# Antibody contacts on a Hungatella hathewayi lysozyme

The site on this Hungatella hathewayi lysozyme posed a mixed chemical problem. Aromatic side chains that could be covered by nonpolar groups lay among polar and charged ones that would lose their water on burial. An antibody Fv had to accommodate both, across strands and loops.

Target sequence: MNPEILRGTWERTETGIWKFRQTGGAYAVSRWGMVDGLWYYFDGEGRMLTGWQYINHQWYYLCTVEDTKIKINLKEGAMATGWHFDSAYQAWFYLGTDGAMAVGQREIDGKRYYFNPESDGTKGALQKEEEIL

Starting Fv: VH: EVQLQESGPSLVKPSQTLSLTCSVTGDSSTLFVWSWIRKFPGNKLEYMGYILSDGDTFYHPSLKSRISITRDTSKNQYYLQLNSVTTEDTATYYCASTGFKVWGAGTTVTVSS VL: DIVLTQSPATLSVTPGDSVSLSCRASQSVSSFLHWYQQKSHESPRLLIKYASYSVSGIPSRFSGSGSGTDFTLSINSVETEDFGMYFCQQLKKVPTTFGGGTKLEIK

In silico complex, binder last:
Amino acid sequence: MNPEILRGTWERTETGIWKFRQTGGAYAVSRWGMVDGLWYYFDGEGRMLTGWQYINHQWYYLCTVEDTKIKINLKEGAMATGWHFDSAYQAWFYLGTDGAMAVGQREIDGKRYYFNPESDGTKGALQKEEEIL
Amino acid sequence: EVQLQESGPSLVKPSQTLSLTCSVTGDSSTLFVWSWIRKFPGNKLEYMGYILSDGDTFYHPSLKSRISITRDTSKNQYYLQLNSVTTEDTATYYCASTGFKVWGAGTTVTVSS
Amino acid sequence: DIVLTQSPATLSVTPGDSVSLSCRASQSVSSFLHWYQQKSHESPRLLIKYASYSVSGIPSRFSGSGSGTDFTLSINSVETEDFGMYFCQQLKKVPTTFGGGTKLEIK
């Protein structure tokens, strides 16, 4: 198994798609990879994915170019962790430290949150918060 | 259950500032986004913008130079301010909450000299 | 901005009829499309979320279908309380936009 840290260079295709050429010449394909402390996912053609992605039975959010225009210090394609507001869903989502989208009940920073567990078009969307203390 | 209710003046003169309040009553533990939407004569709906539970805002680009959406969480109130109004701002104004499932009753504002 | 075109502008029916209302987007909105009902002197009421998902408290005679650019709201056996305006809304791209509406009226 490859170590998860990738070394190499970013390359942008003429159509604006990012790829990562590893030291040794091969593109990263069909895998997660950490570059400069951030996680990225590359498909079978080596394309860096963005947006909501279903990978290995979990939902992840990979920052889009539009996100980088709104929030300083975001990197296109980087896996989001923590709180994410999604304007298309008009809702908050929580991505764990591993990037996986939270569903169901979670306790975060002393509050209880309920994320929609149902596949009803808004899975993972924050539904309710309560104080625990 | 939760209810939203808009309030403010029904008549505003051109060049003045339109100020509206959205008051929230009932259990607001399910609300995280508060939006302002207006409906023009002729049934055309326009999304104006939102404020989030963390205070971040979004404004429609055509309104960005003259709109402000703010809140007072202690009063559970959300405010719309629209500067330099013209007769084209005559509309029924609604506030709506998370997922557009809960709407206020609307308040009609006429901009006229 | 994404333009939503609703057709027909007016639909005249008798209670008991089944009807379909169309919403067409100027570019793909995937499934990020909501349907609303608005009766006279009332605020909009969310009927269908994300093209086809039901909303709690909405009668099952309302259903939605479509994706991409072409969407349909279906009302199976229209009831007298169903007359009014119907709007679609896309949420794929900011700013979210609404269609011009279809008026459902009694024949």

All structures and binding effects described here were computed, and none was measured. Residues were numbered sequentially along each chain, without an antibody numbering scheme. Each round was built on and compared with the template, meaning the best design up to that point.

## The light chain around target Tyr89

Once valine was put in place of light-chain Phe32, the predicted interaction with the target was undermined. The phenyl ring had rested against target Ala88 and Tyr89, whereas valine reached only Ala88. The short side chain probably left the tyrosine less well covered, and the template kept its phenylalanine.

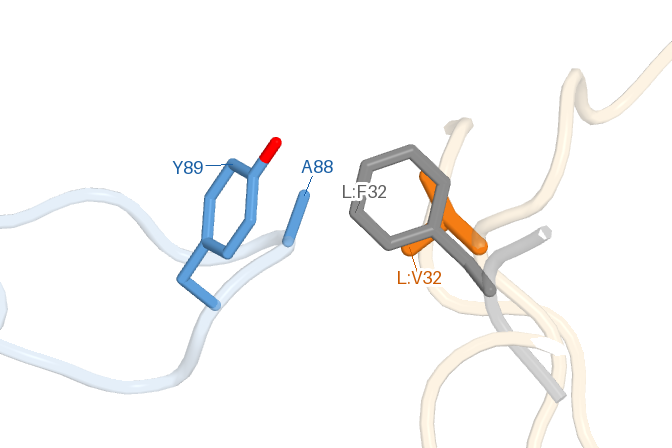
Valine in place of light-chain Phe32 beside target Ala88 and Tyr89, with the old side chain gray, the new one orange and target residues blue. Each close-up shows one of several predicted models, with close polar atoms joined by dashes; only those that persist from model to model count as bonds in the text.

Leucine in place of light-chain Tyr50 made a stronger predicted binder than the template. Tyrosine had hydrogen-bonded to the backbone of target Tyr89 and packed against Tyr89 and Thr122. Leucine gave up the bond but lay against Tyr89 and Gly121, while light-chain Lys93 gained a salt bridge to target Glu66. A compact nonpolar side chain may have fitted between these loops well enough to outweigh the lost bond. This variant became the template.

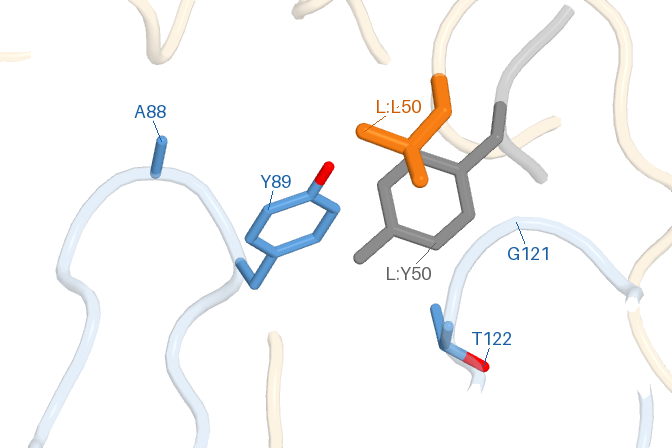
Leucine in place of light-chain Tyr50, with target Ala88, Tyr89, Gly121 and Thr122.

## The CDR3 loops and the heavy-chain contact surface

Next to the template, a variant with glutamine in place of heavy-chain Gly99 and phenylalanine in place of light-chain Thr96 was predicted to bind better. Glycine had only grazed target Gln90, and threonine had made no lasting contact. Now the glutamine packed against Gln90 and the ring against target Ser87. Filling these spaces apparently outweighed the loss of salt bridges from heavy-chain Asp56 to target Lys71 and from light-chain Lys93 to target Glu66. Both mutations were carried forward.

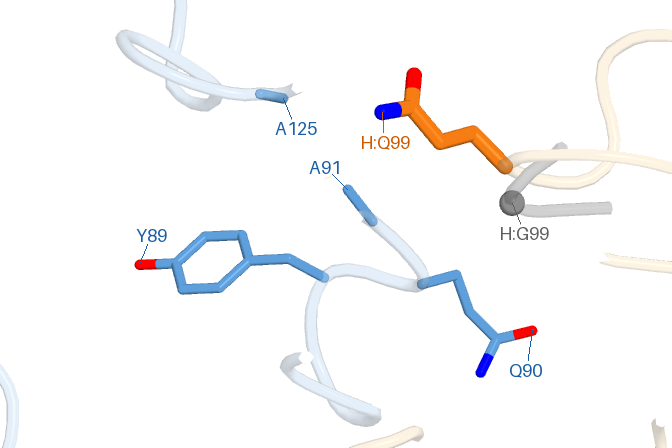
Glutamine in place of heavy-chain Gly99, with target Tyr89, Gln90, Ala91 and Ala125.

With leucine in place of heavy-chain Phe32 and aspartate in place of heavy-chain Ser35, binding was expected to be much weaker than the template's. Phe32 had spanned target Trp92, Leu126, Gln127, Lys128 and Glu129. Leucine retained only Leu126 and Glu129, and heavy-chain Ser29 and Thr30 stopped packing against target Lys128. Aspartate, like serine, scarcely reached target Gln90. Lost packing and a poorly accommodated charge could both have contributed, and neither mutation was kept.

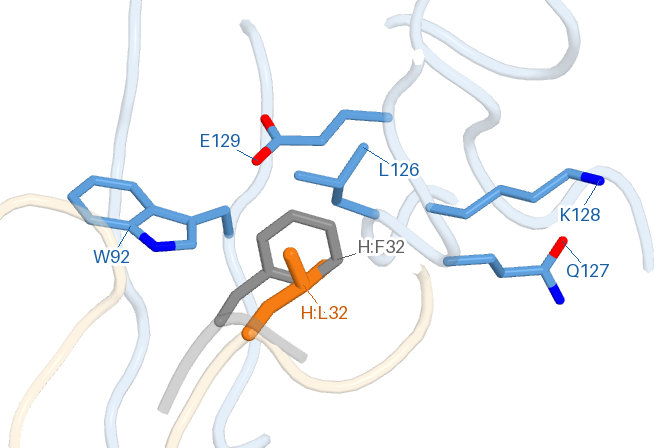
Leucine in place of heavy-chain Phe32, with target Trp92 and Leu126 through Glu129.

The next round put asparagine in place of heavy-chain Ser53, tyrosine in place of heavy-chain Phe58 and leucine in place of light-chain Val94, and predicted binding improved. Asparagine preserved serine's hydrogen bond to target Trp92, and neither ring at position 58 held a steady contact. Leucine reached target Ser87, which valine had not, and light-chain Phe96 added packing against target Gln90. Fuller coverage by the light-chain CDR3 was a plausible cause, though the mutations were not separated. All three entered the template.

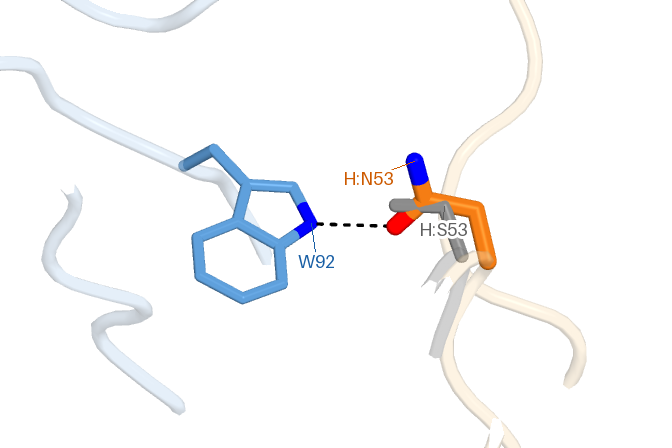
Asparagine in place of heavy-chain Ser53, with target Trp92.

Once glycine was put back in place of heavy-chain Gln99, tyrosine in place of light-chain Leu50 and threonine in place of light-chain Phe96, the modelled interaction was severely undermined. In the template, Gln99 had both packed against target Gln90 and hydrogen-bonded to its backbone. Glycine offered only a main-chain bond, and threonine lost the ring's contacts with target Ser87 and Gln90. Tyrosine bonded to the backbone of target Ala88 and Tyr89 but left Gly121. Heavy-chain CDR1 also loosened from target Lys128 and Glu129. The added hydrogen bonds seemingly could not repay the lost packing, and the template stood.

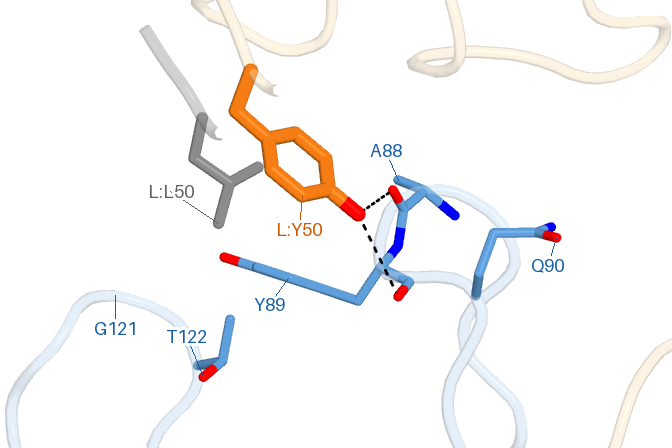
Tyrosine in place of light-chain Leu50, with target Ala88, Tyr89, Gln90, Gly121 and Thr122.

## Heavy-chain CDR1 and CDR3 against the target strands

Tyrosine in place of heavy-chain Ser29 gave a predicted binder about as effective as the template. Serine's packing against target Lys128 disappeared, but the backbone-to-backbone hydrogen bond with target Glu129 survived. Such a bond needs no particular side chain, which may explain the tolerance. Serine was retained.

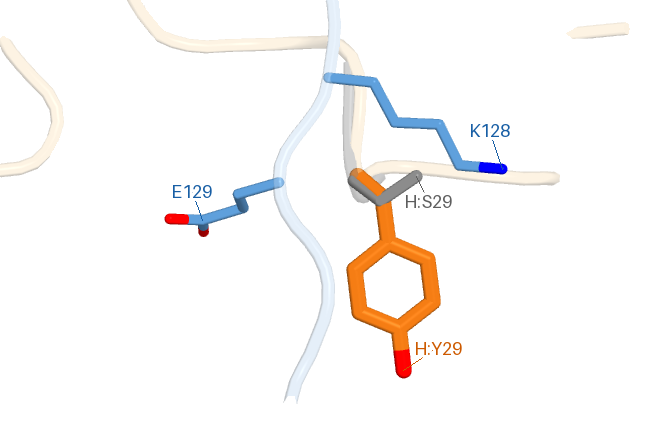
Tyrosine in place of heavy-chain Ser29, with target Lys128 and Glu129.

Next to the template, the variant with only glycine in place of heavy-chain Gln99 bound far worse in the predictions. Packing and hydrogen bonding at target Gln90 dwindled to a faint touch. The light chain suffered too: Lys49 lost its salt bridge to target Asp120, Leu50 left target Gly121, and Phe96 left target Gln90. This single mutation isolated the value of the glutamine, which appeared to help seat both chains and stayed in the template.

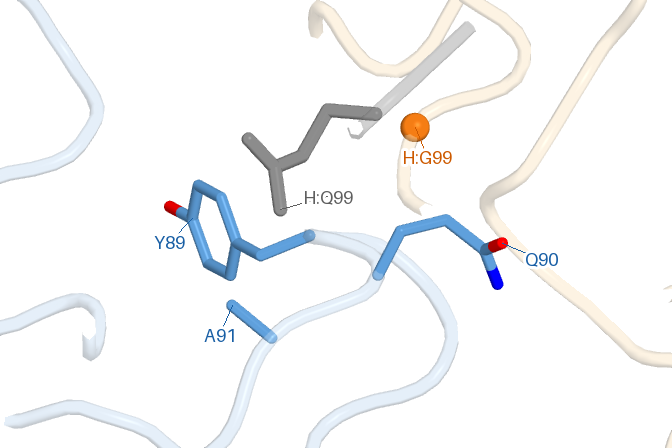
Glycine in place of heavy-chain Gln99, with target Tyr89, Gln90 and Ala91.

The variant with valine in place of heavy-chain Phe32 was expected to show far weaker binding than the template. Valine touched only target Trp92, abandoning the stretch from Leu126 to Glu129. Heavy-chain Ser29 lost its hold on target Lys128 and Glu129, and heavy-chain Gln99 lost its bond to the target Gln90 backbone. As with leucine, an aliphatic group seemed unable to span the surface that the flat ring covered. Phe32 remained.

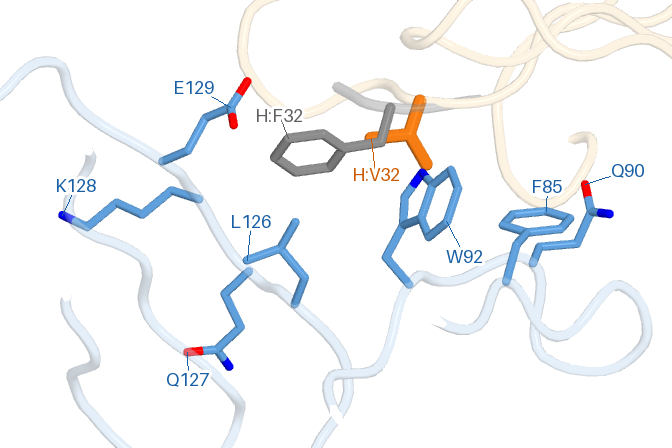
Valine in place of heavy-chain Phe32, with target Phe85, Gln90, Trp92 and Leu126 through Glu129.

## Around target Ala88, Gln90 and Asp120

For asparagine in place of heavy-chain Ser35 together with valine in place of light-chain Leu91, predicted binding fell sharply. Asparagine formed a hydrogen bond with target Gln90, which serine had hardly reached, but valine nearly lost leucine's contact with target Ala88. Heavy-chain Leu52 also came off target Trp92, and light-chain Phe96 off target Gln90. The new bond apparently did not compensate, although the blame could not be divided. Both mutations were dropped.

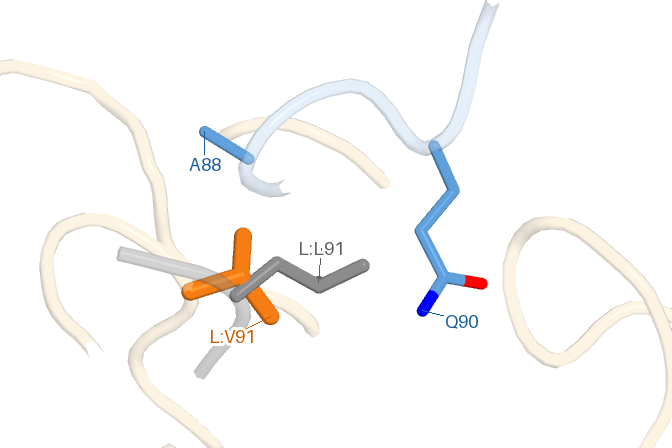
Valine in place of light-chain Leu91, with target Ala88 and Gln90.

Once aspartate was put in place of heavy-chain Gln99 and arginine in place of the light-chain framework residue Lys49, the computed interaction was greatly weakened. Aspartate still packed against target Gln90 but bonded through its own main chain. Arginine, despite its positive charge, lost lysine's salt bridge to target Asp120 and merely brushed Thr122. Heavy-chain Thr30 and light-chain Leu50 and Phe96 shed contacts too. Either the shorter, charged aspartate or the bulkier arginine could have disturbed the fit, and the template was unchanged.

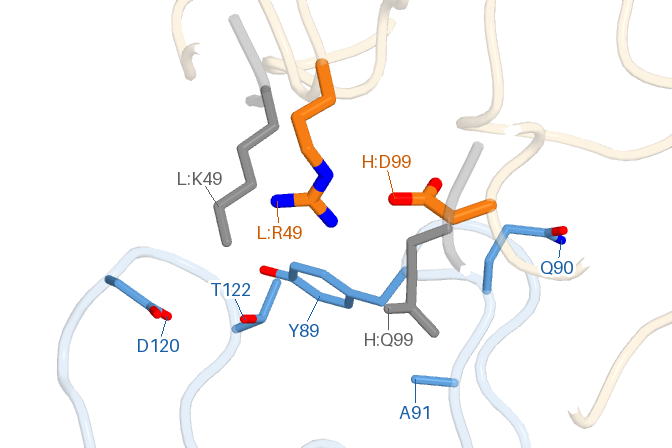
Aspartate in place of heavy-chain Gln99 and arginine in place of light-chain Lys49, with target Tyr89, Gln90, Ala91, Asp120 and Thr122.

Phenylalanine in place of light-chain Leu91 made a weaker predicted binder than the template. The ring still packed against target Ala88, but light-chain Phe96 lost target Ser87 and heavy-chain Leu52 lost target Trp92. The added bulk may have displaced its neighbors. Together with valine's poor reach, this suggested a space sized for leucine, which was kept.

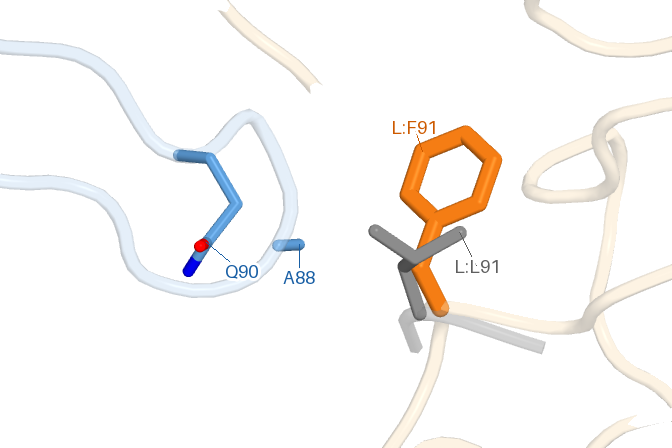
Phenylalanine in place of light-chain Leu91, with target Ala88 and Gln90.

## The CDR2 loops and the surroundings of target Gln90

Next to the template, a variant with isoleucine in place of both heavy-chain Leu52 and light-chain Leu50 was predicted to bind about equally well. The heavy-chain isoleucine still packed against target Phe85 and Trp92. The light-chain one kept target Tyr89 but lost Gly121. Similar size and nonpolar character probably mattered more here than branching, and the leucines stayed.

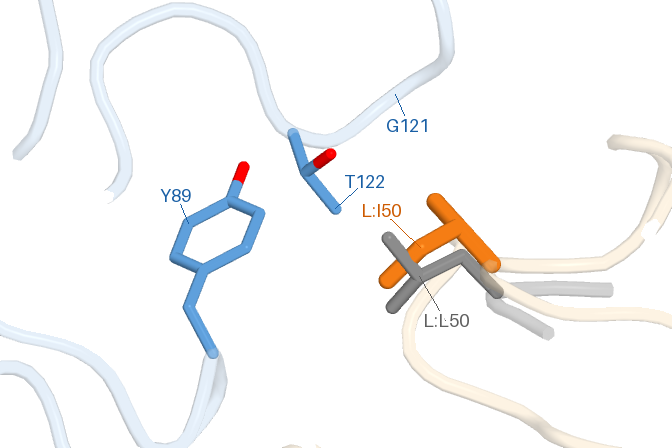
Isoleucine in place of light-chain Leu50, with target Tyr89, Gly121 and Thr122.

A variant with aspartate in place of heavy-chain Ser35, histidine in place of heavy-chain Phe100 and phenylalanine in place of light-chain Tyr53 was expected to bind more weakly than the template. The light-chain ring kept its contacts with target Asp120 and Gly121, and aspartate again only skimmed target Gln90. Histidine lost phenylalanine's packing on Gln90 and just touched target Gln127. Heavy-chain Gln99 shifted from Gln90 to target Ala91 and the Leu126 backbone, while heavy-chain Thr98 bonded to Gln90. That rearrangement was a likely cost, though no single mutation could be blamed, and none was adopted.

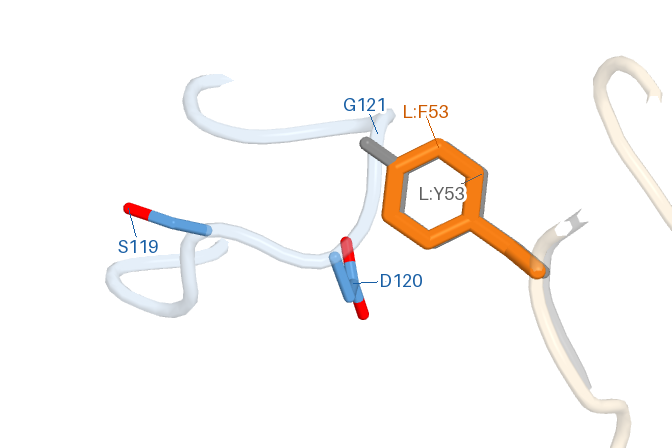
Phenylalanine in place of light-chain Tyr53, with target Ser119, Asp120 and Gly121.

## What the target favored

The best design was the template from the fifth round, carrying heavy-chain Asn53, Tyr58 and Gln99 and light-chain Leu50, Leu94 and Phe96. It was predicted to bind far better than the starting Fv, with a confidently modelled interface.

Final Fv: VH: EVQLQESGPSLVKPSQTLSLTCSVTGDSSTLFVWSWIRKFPGNKLEYMGYILNDGDTYYHPSLKSRISITRDTSKNQYYLQLNSVTTEDTATYYCASTQFKVWGAGTTVTVSS VL: DIVLTQSPATLSVTPGDSVSLSCRASQSVSSFLHWYQQKSHESPRLLIKLASYSVSGIPSRFSGSGSGTDFTLSINSVETEDFGMYFCQQLKKLPFTFGGGTKLEIK

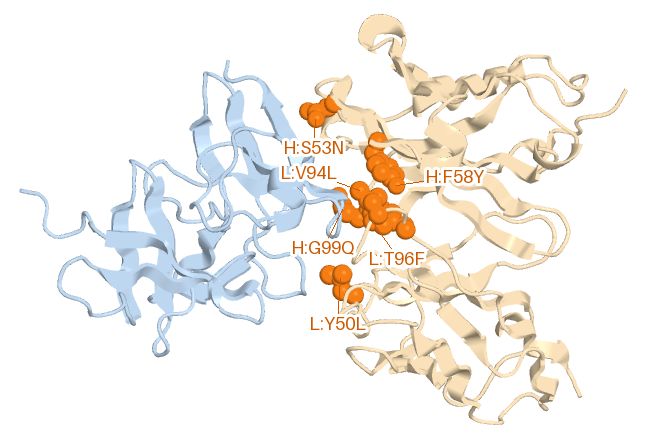
The whole final complex, with the target pale blue, the binder pale orange and side chains that differ from the start as orange spheres.

The predictions favored close packing around target Ser87 to Trp92. The clearest preferences were glutamine at heavy-chain 99 against target Gln90, and phenylalanine at heavy-chain 32 across target Trp92 and Leu126 to Glu129. In the light chain, they favored a ring at 32 and a medium aliphatic side chain at 50 for target Tyr89, with leucine at 91 for target Ala88.

Light-chain Leu94, Phe96 and Lys49 and heavy-chain Phe100 also belonged to the favored interface, though they were only ever changed alongside other residues. Heavy-chain 29 tolerated a larger side chain, and heavy-chain 52 accepted isoleucine.

The predictions argued against shrinking the residue at position 32 of either chain or at heavy-chain 99, and against enlarging light-chain 91. Every variant with aspartate or asparagine at heavy-chain 35 also fared worse, although each carried other mutations. Variants that gained hydrogen bonds while giving up packing were not favored.